# Substitutions in a minibinder against a DUF2442 domain-containing protein

The target was a DUF2442 domain-containing protein from Bacteroidales.

Target sequence: MMKLIWVTDAKVCNGYELLVTFNDGCRNIFDCRILLEGGNALYEPLQDAKAFKEIALDGWTVTWKDGTIDVAPEFLYEKGIPVE

Starting binder sequence: SLLYKKGVLQKLADISQENLEIIAFYQKKFRGDAEIMETLDHFEESFKKLKKMQLDLVASPSISDKDFNYLKKKFSRAYARFVTYVEKNLKNN

Predicted starting complex, target first:
Amino acid sequence: MMKLIWVTDAKVCNGYELLVTFNDGCRNIFDCRILLEGGNALYEPLQDAKAFKEIALDGWTVTWKDGTIDVAPEFLYEKGIPVE
Amino acid sequence: SLLYKKGVLQKLADISQENLEIIAFYQKKFRGDAEIMETLDHFEESFKKLKKMQLDLVASPSISDKDFNYLKKKFSRAYARFVTYVEKNLKNN
Repeated sequence: MMKLIWVTDAKVCNGYELLVTFNDGCRNIFDCRILLEGGNALYEPLQDAKAFKEIALDGWTVTWKDGTIDVAPEFLYEKGIPVE
Repeated sequence: SLLYKKGVLQKLADISQENLEIIAFYQKKFRGDAEIMETLDHFEESFKKLKKMQLDLVASPSISDKDFNYLKKKFSRAYARFVTYVEKNLKNN
């Protein structure tokens, strides 16, 4: 009934964009400037482009800074732009 | 304190194990449903990893605040996803 979404692959591209693949095979481009410009202090360390590029996956989503910074997989799914 | 952190992580590891047992129950019940099984298998992997990480830190001579808070956060999010998934998709209420 409700589809559970998680990230299976992610790559940094075009400055502050992520190419994200989900468990259902969908792929989105997500513009992380939405996070950086949203006023949430959690994401301030990612203003550094080098820090932004150092992503990892935790089994559910994209993370930074050894998992201390992340973004909901549903947010990446709902606010990203599908790639065809 | 170290003793406090170990106590909390041990409790979280016990809950991770309880969730693995609940997952095994639902894996038997829904073994003919590929989508549900894929999701349950993913939760199983998640709680197995969490349990291992929790117990590794319990056995450690020290636990940083960073590692402690990270594991609490990761457990809390996985647990919430699991409870919601079970209630909305498996309990039929």

All structures were modeled, and every binding effect is a prediction rather than a measurement.

## K66L, R77N and R81Q

In binder helix 3, Lys66 and Arg77 formed salt bridges with target Asp66 and Asp70, respectively, while Arg81 lay against target Trp60. Together, K66L, R77N and R81Q were predicted to hinder binding severely. No reliable complex emerged, perhaps because several positive charges facing an acidic surface were removed at once. The starting binder remained the parent sequence, the best design so far.

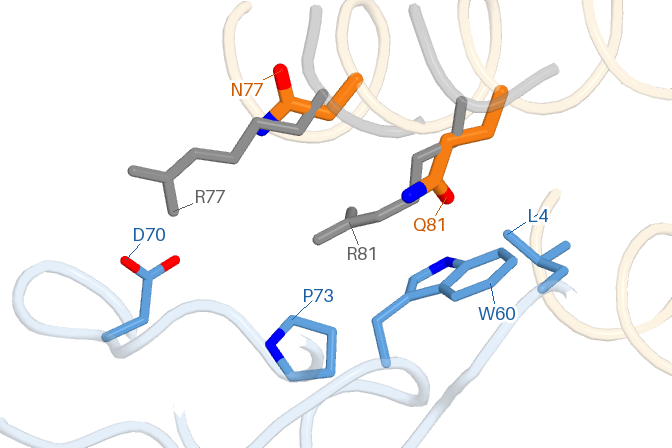
R81Q and R77N near target Leu4, Trp60, Asp70 and Pro73, with old side chains gray, new ones orange and target residues blue. Each close-up shows one of several predicted models, with close polar atoms joined by dashes; only those that persist from model to model count as bonds in the text.

## S46K

Ser46, in binder helix 2, grazed target Trp60. Owing to S46K, the modeled complex weakened greatly. The binder could not be placed with confidence, suggesting too little room for a long side chain, and serine was retained.

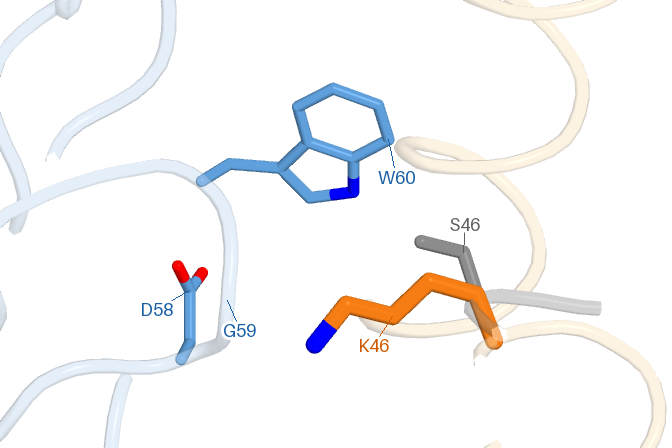
S46K near target Asp58, Gly59 and Trp60.

## Y70R

Tyr70, in binder helix 3, rested on target Gly67. Y70R was classified as reducing predicted affinity and was dropped. Arginine contacted target Asp66 and hydrogen-bonded to its backbone, while binder Arg81 reached target Pro73. These contacts did not explain the decline.

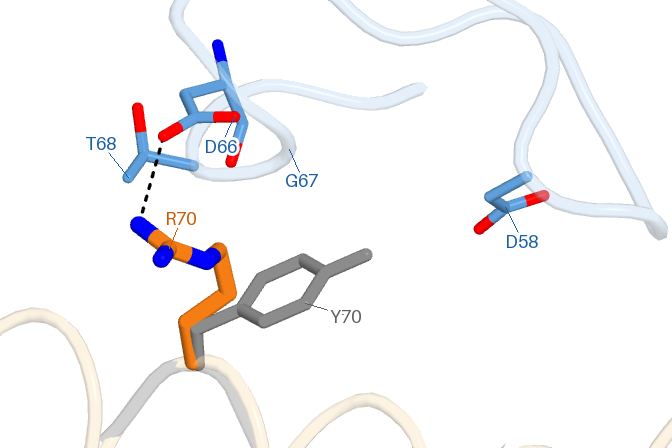
Y70R near target Asp58, Asp66, Gly67 and Thr68.

## A78V, Y79D and K88E

In binder helix 3, Ala78 brushed target Trp60, Tyr79 made no lasting target contact, and Lys88 skimmed target Met2. When the binder carried A78V, Y79D and K88E, its predicted affinity rose, and this design became the parent sequence. Val78 nestled against Trp60, Glu88 met target Met1, and Asp79 stayed uninvolved. Fuller nonpolar contact with the tryptophan may have helped, although no substitution was tested alone.

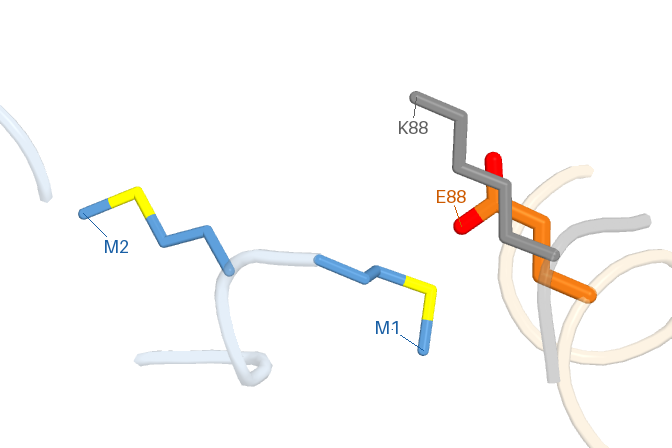
K88E near target Met1 and Met2.

## V78E

The newly introduced binder Val78 sat against target Trp60. Computationally, the binder carrying V78E bound far less favorably than the parent sequence. No dependable pose was found, plausibly because a charged carboxylate was costly to bury beside the indole ring. Valine was kept.

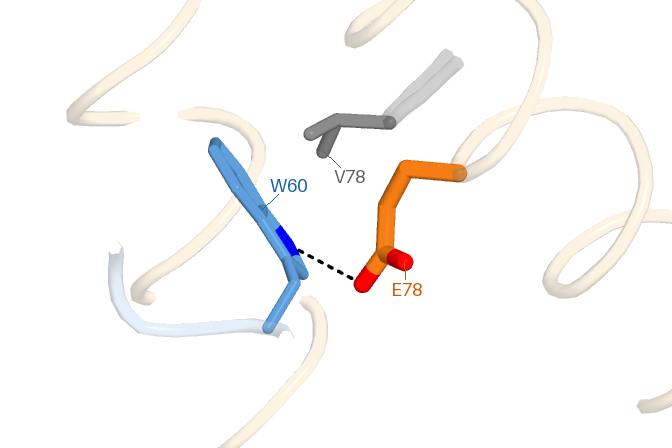
V78E near target Trp60.

## R81Y

Binder Arg81 leaned on target Trp60. Introducing R81Y left predicted affinity about the same. Tyrosine contacted target Leu4, Trp60 and Glu74 and hydrogen-bonded to Glu74, so the site evidently accommodated an aromatic ring. The added contacts brought no clear benefit, and the parent sequence stood.

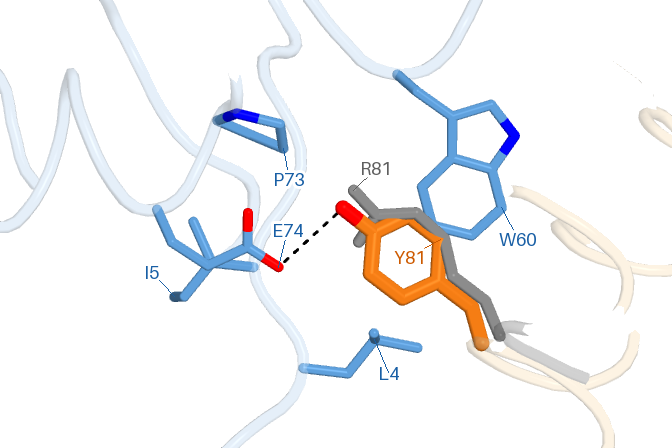
R81Y near target Leu4, Ile5, Trp60, Pro73 and Glu74.

## H42T and E88F

His42, in binder helix 2, touched target Trp6 and Trp60 and hydrogen-bonded to the backbone of target Gly59; binder Glu88 contacted target Met1. H42T with E88F was predicted to hinder binding greatly, and both were discarded. The model gave no trustworthy arrangement. Threonine probably could not replace a ring offering both packing and a hydrogen bond, but E88F may have contributed.

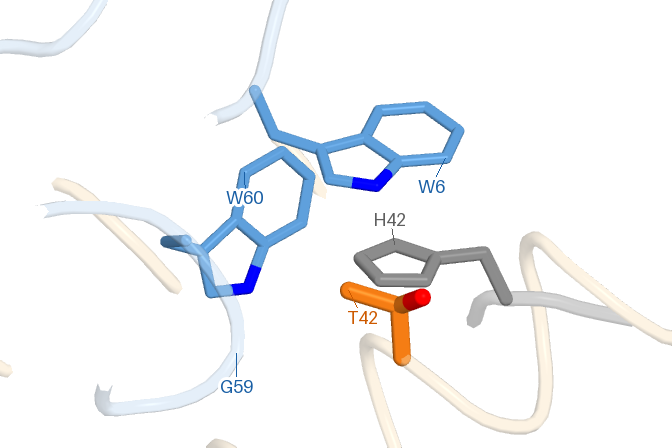
H42T near target Trp6, Gly59 and Trp60.

## E87D

Glu87, in binder helix 3, had no persistent contact with the target. With E87D, the modeled complex stayed about as strong as before. Aspartate also stayed clear of the target, as expected for a conservative change outside the interface. It was not adopted.

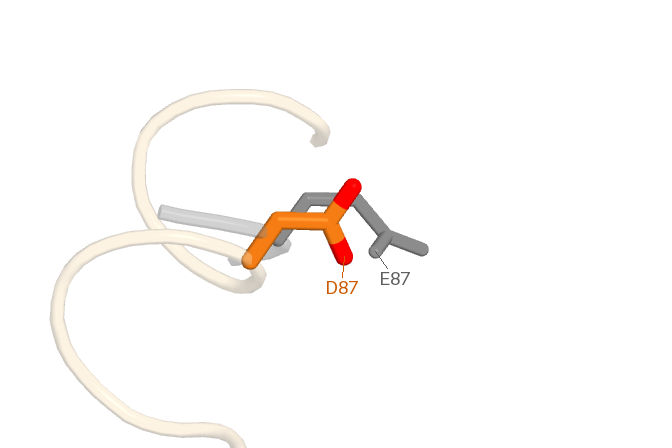
E87D, with no target residue close enough to be drawn.

## R77Q

Binder Arg77 formed a salt bridge with target Asp70. R77Q was classified as enhancing predicted affinity and entered the parent sequence. Glutamine hydrogen-bonded to Asp70, binder Lys73 took over the salt bridge, and binder Arg81 gained contact with target Pro73. The smaller, neutral side chain may have let lysine approach while still engaging the carboxylate itself.

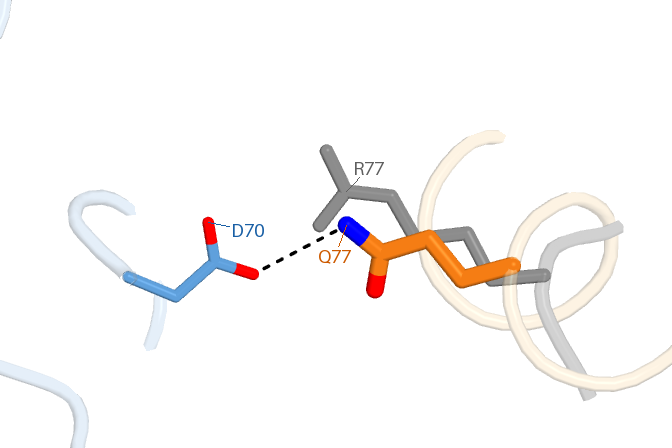
R77Q near target Asp70.

## F43Y and K74L

Phe43, in binder helix 2, lay against target Leu4 and Trp60, while Lys74, in helix 3, contacted target Asp58 and formed a salt bridge with it. When the binder carried F43Y and K74L, predicted affinity fell sharply, and neither was kept. The docking was uncertain. A hydroxyl crowding a nonpolar patch, the missing charge partner for Asp58, or both could have been responsible.

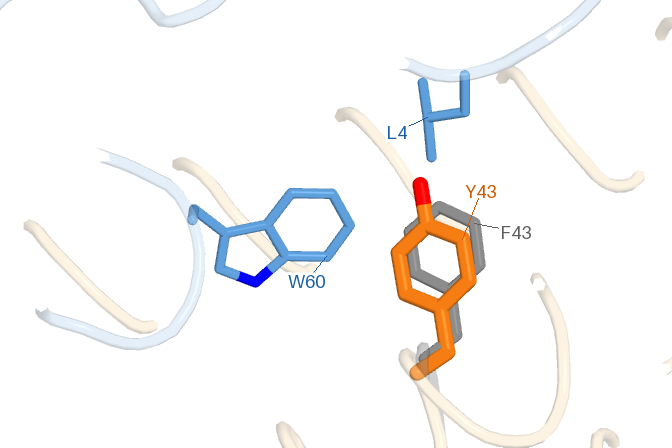
F43Y near target Leu4 and Trp60.

## F43W

Binder Phe43, against target Leu4 and Trp60, was next replaced alone. Computationally, the F43W design bound much less favorably than the parent sequence and was set aside. No credible complex formed in the model. Tryptophan preserved the aromatic character, so excess bulk was the likely cause.

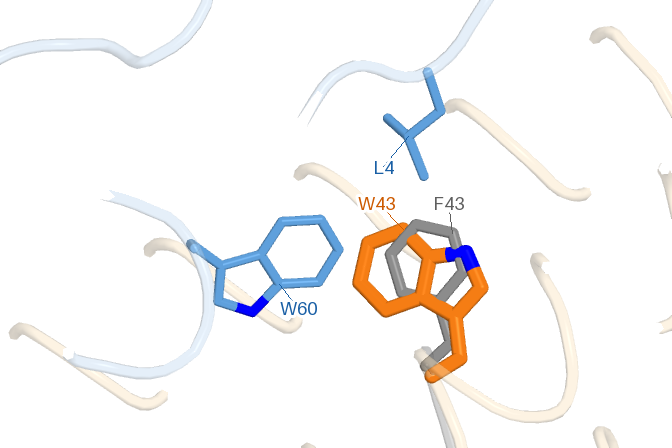
F43W near target Leu4 and Trp60.

## Y70K

Binder Tyr70 still rested on target Gly67. Introducing Y70K raised predicted affinity, giving a new parent sequence. Lysine kept that contact and engaged target Asp66 through a salt bridge and a backbone hydrogen bond. Binder Lys66 gave up its own bridge to Asp66 and settled against target Thr68. Since arginine had fared worse here, the gain probably depended on lysine's slimmer shape as well as its charge.

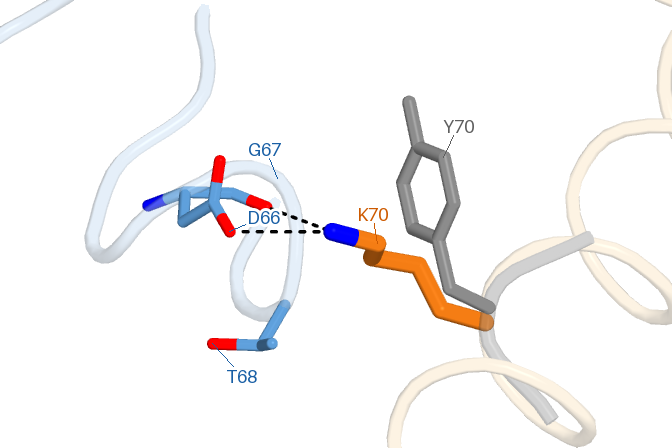
Y70K near target Asp66, Gly67 and Thr68.

## K70S, R81M and N89L

Binder Lys70 engaged target Asp66 and Gly67, and binder Asn89 touched target Met1. Binder Arg81 now contacted target Leu4, Trp60 and Pro73 and formed a salt bridge with target Glu74. K70S, R81M and N89L together were predicted to hinder binding and were rejected. Ser70 only grazed Asp66, Met81 retained just Trp60, and Leu89 disengaged. Binder Lys66 recovered its bridge to Asp66, and binder Glu38 and Ser46 settled against target Trp6 and Trp60, respectively, but these gains apparently did not compensate.

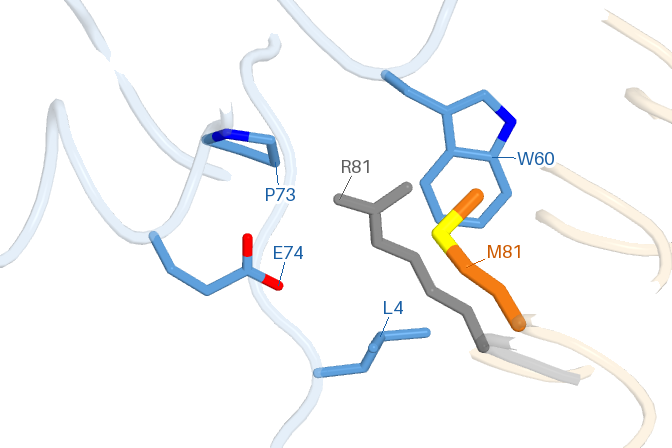
R81M near target Leu4, Trp60, Pro73 and Glu74.

## H42N, K49D and R81W

Binder His42 engaged target Trp6, Gly59 and Trp60; Lys49, also in helix 2, brushed target Asp58; and Arg81 spanned target Leu4, Trp60, Pro73 and Glu74. Owing to H42N, K49D and R81W, the modeled complex weakened drastically, and the parent sequence stood. No pose was well supported. Loss of the histidine ring, repulsion between aspartates and crowding by tryptophan were all plausible but could not be separated.

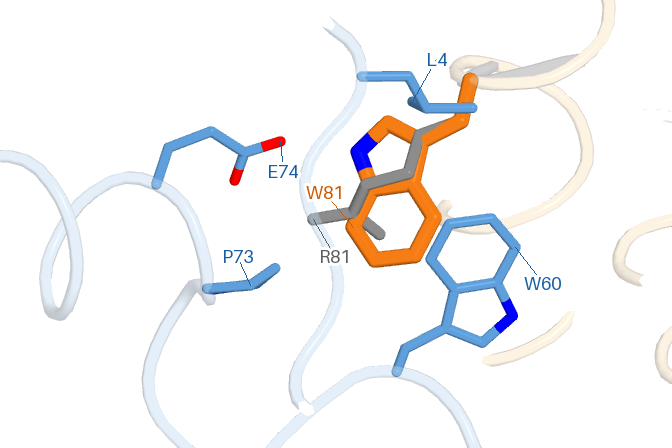
R81W, laid onto the earlier design's pose, near target Leu4, Trp60, Pro73 and Glu74.

## S46H

Binder Ser46 now hydrogen-bonded to target Trp60. S46H was classified as strongly reducing predicted affinity and was not retained. Histidine pressed against target Gly59 and Trp60 without that bond, while binder Lys66, Lys70 and Lys73 lost their respective contacts with target Thr68, Gly67 and Asp70. Like lysine, it seemed too large, and it may have pushed the binder out of position.

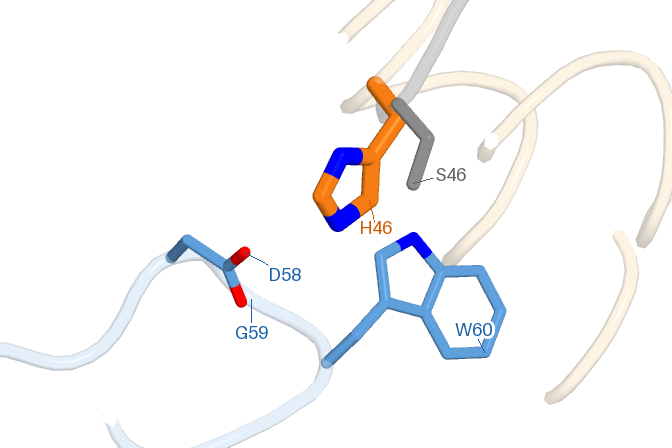
S46H near target Asp58, Gly59 and Trp60.

## K70G, R81N and N89V

Binder Lys70 held target Asp66 and Gly67, Arg81 reached across the target from Leu4 to Glu74, and Asn89 touched target Met1. With K70G, R81N and N89V, predicted affinity fell steeply, leaving the parent sequence unchanged. Val89 kept Met1, but Gly70 lost contact, Asn81 reached only Leu4, and binder Lys73 lost its bridge to target Asp70. The shortened side chains probably left acidic partners unpaired, and glycine may have loosened the helix.

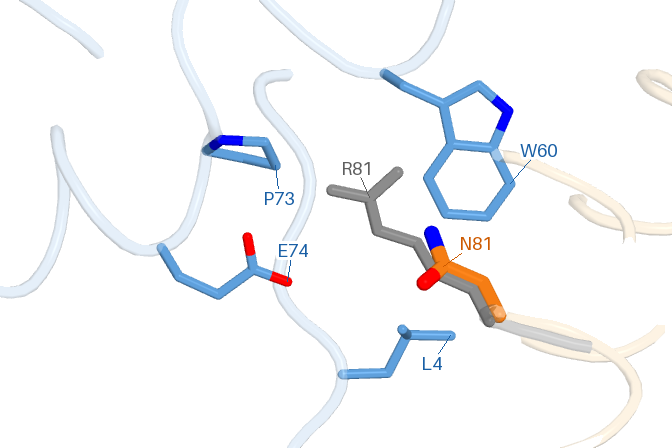
R81N near target Leu4, Trp60, Pro73 and Glu74.

## F43L and K72V

Binder Phe43 contacted target Leu4 and Trp60, whereas Lys72, in helix 3, made no sustained target contact. Computationally, the binder carrying F43L and K72V bound more favorably, and it became the parent sequence. Leucine kept both contacts, and Val72 remained outside the interface. Binder Glu38, Thr39 and Ser46 gained packing against target Trp6, Leu4 and Trp60, respectively. A smaller residue at 43 may have let helix 2 sit closer, although its effect was not isolated from K72V.

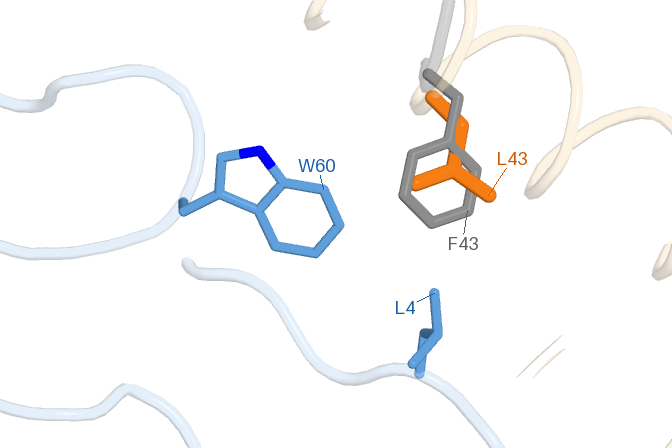
F43L near target Leu4 and Trp60.

## Q77H and R81F

Binder Gln77 hydrogen-bonded to target Asp70, and binder Arg81 combined contacts to target Leu4, Trp60 and Pro73 with a salt bridge to target Glu74. Introducing Q77H and R81F lowered predicted affinity, and neither was carried forward. His77 only skimmed Asp70, while Phe81 preserved the nonpolar contacts but not the bridge. Unlike tyrosine, phenylalanine could not hydrogen-bond to Glu74, so lost polar interactions at either position may have explained the decline.

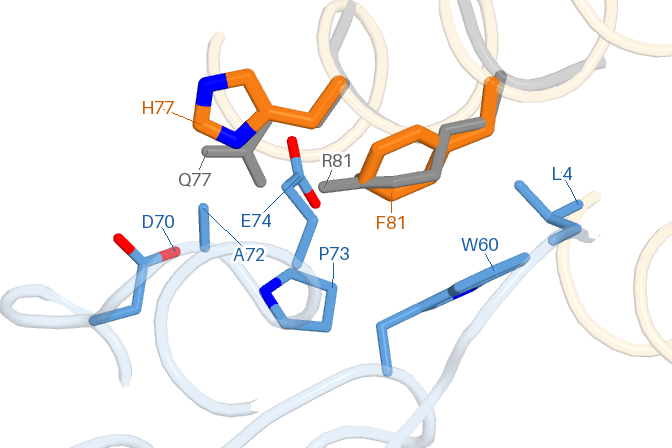
R81F and Q77H near target Leu4, Trp60, Asp70, Ala72, Pro73 and Glu74.

## Final design and interface preferences

The best design carried F43L, Y70K, K72V, R77Q, A78V, Y79D and K88E. It was predicted to bind far better than the starting binder, through a confidently modeled interface.

Final binder sequence: SLLYKKGVLQKLADISQENLEIIAFYQKKFRGDAEIMETLDHLEESFKKLKKMQLDLVASPSISDKDFNKLVKKFSQVDARFVTYVEENLKNN

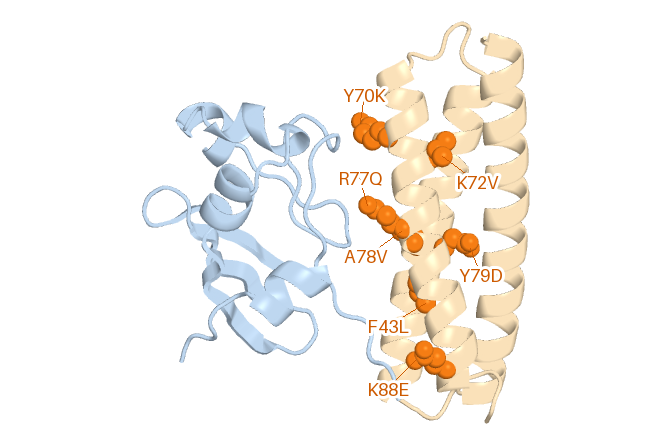
The whole final complex, with the target pale blue, the binder pale orange and side chains that differ from the start as orange spheres.

The predictions favored a close fit around target Trp60 and neighboring Leu4 and Trp6. On the binder, this meant histidine at 42, a moderately sized nonpolar residue such as leucine at 43, a small serine at 46 and valine at 78. Position 81 suited a side chain that could both cover this patch and bond to target Glu74, as arginine and tyrosine did. Binder Glu38, Thr39 and Tyr85 extended the packing, while Thr84, Glu88 and Asn89 covered the target's N-terminal methionines.

Along the target's acidic loops, the models favored binder lysines at 70, 73 and 74, paired with target Asp66, Asp70 and Asp58, respectively, and glutamine at 77 hydrogen-bonding to Asp70. They argued against added bulk at 43 or 46, a negative charge at 78, arginine at 70 and, less certainly, replacing His42 or removing several partners of the acidic residues at once.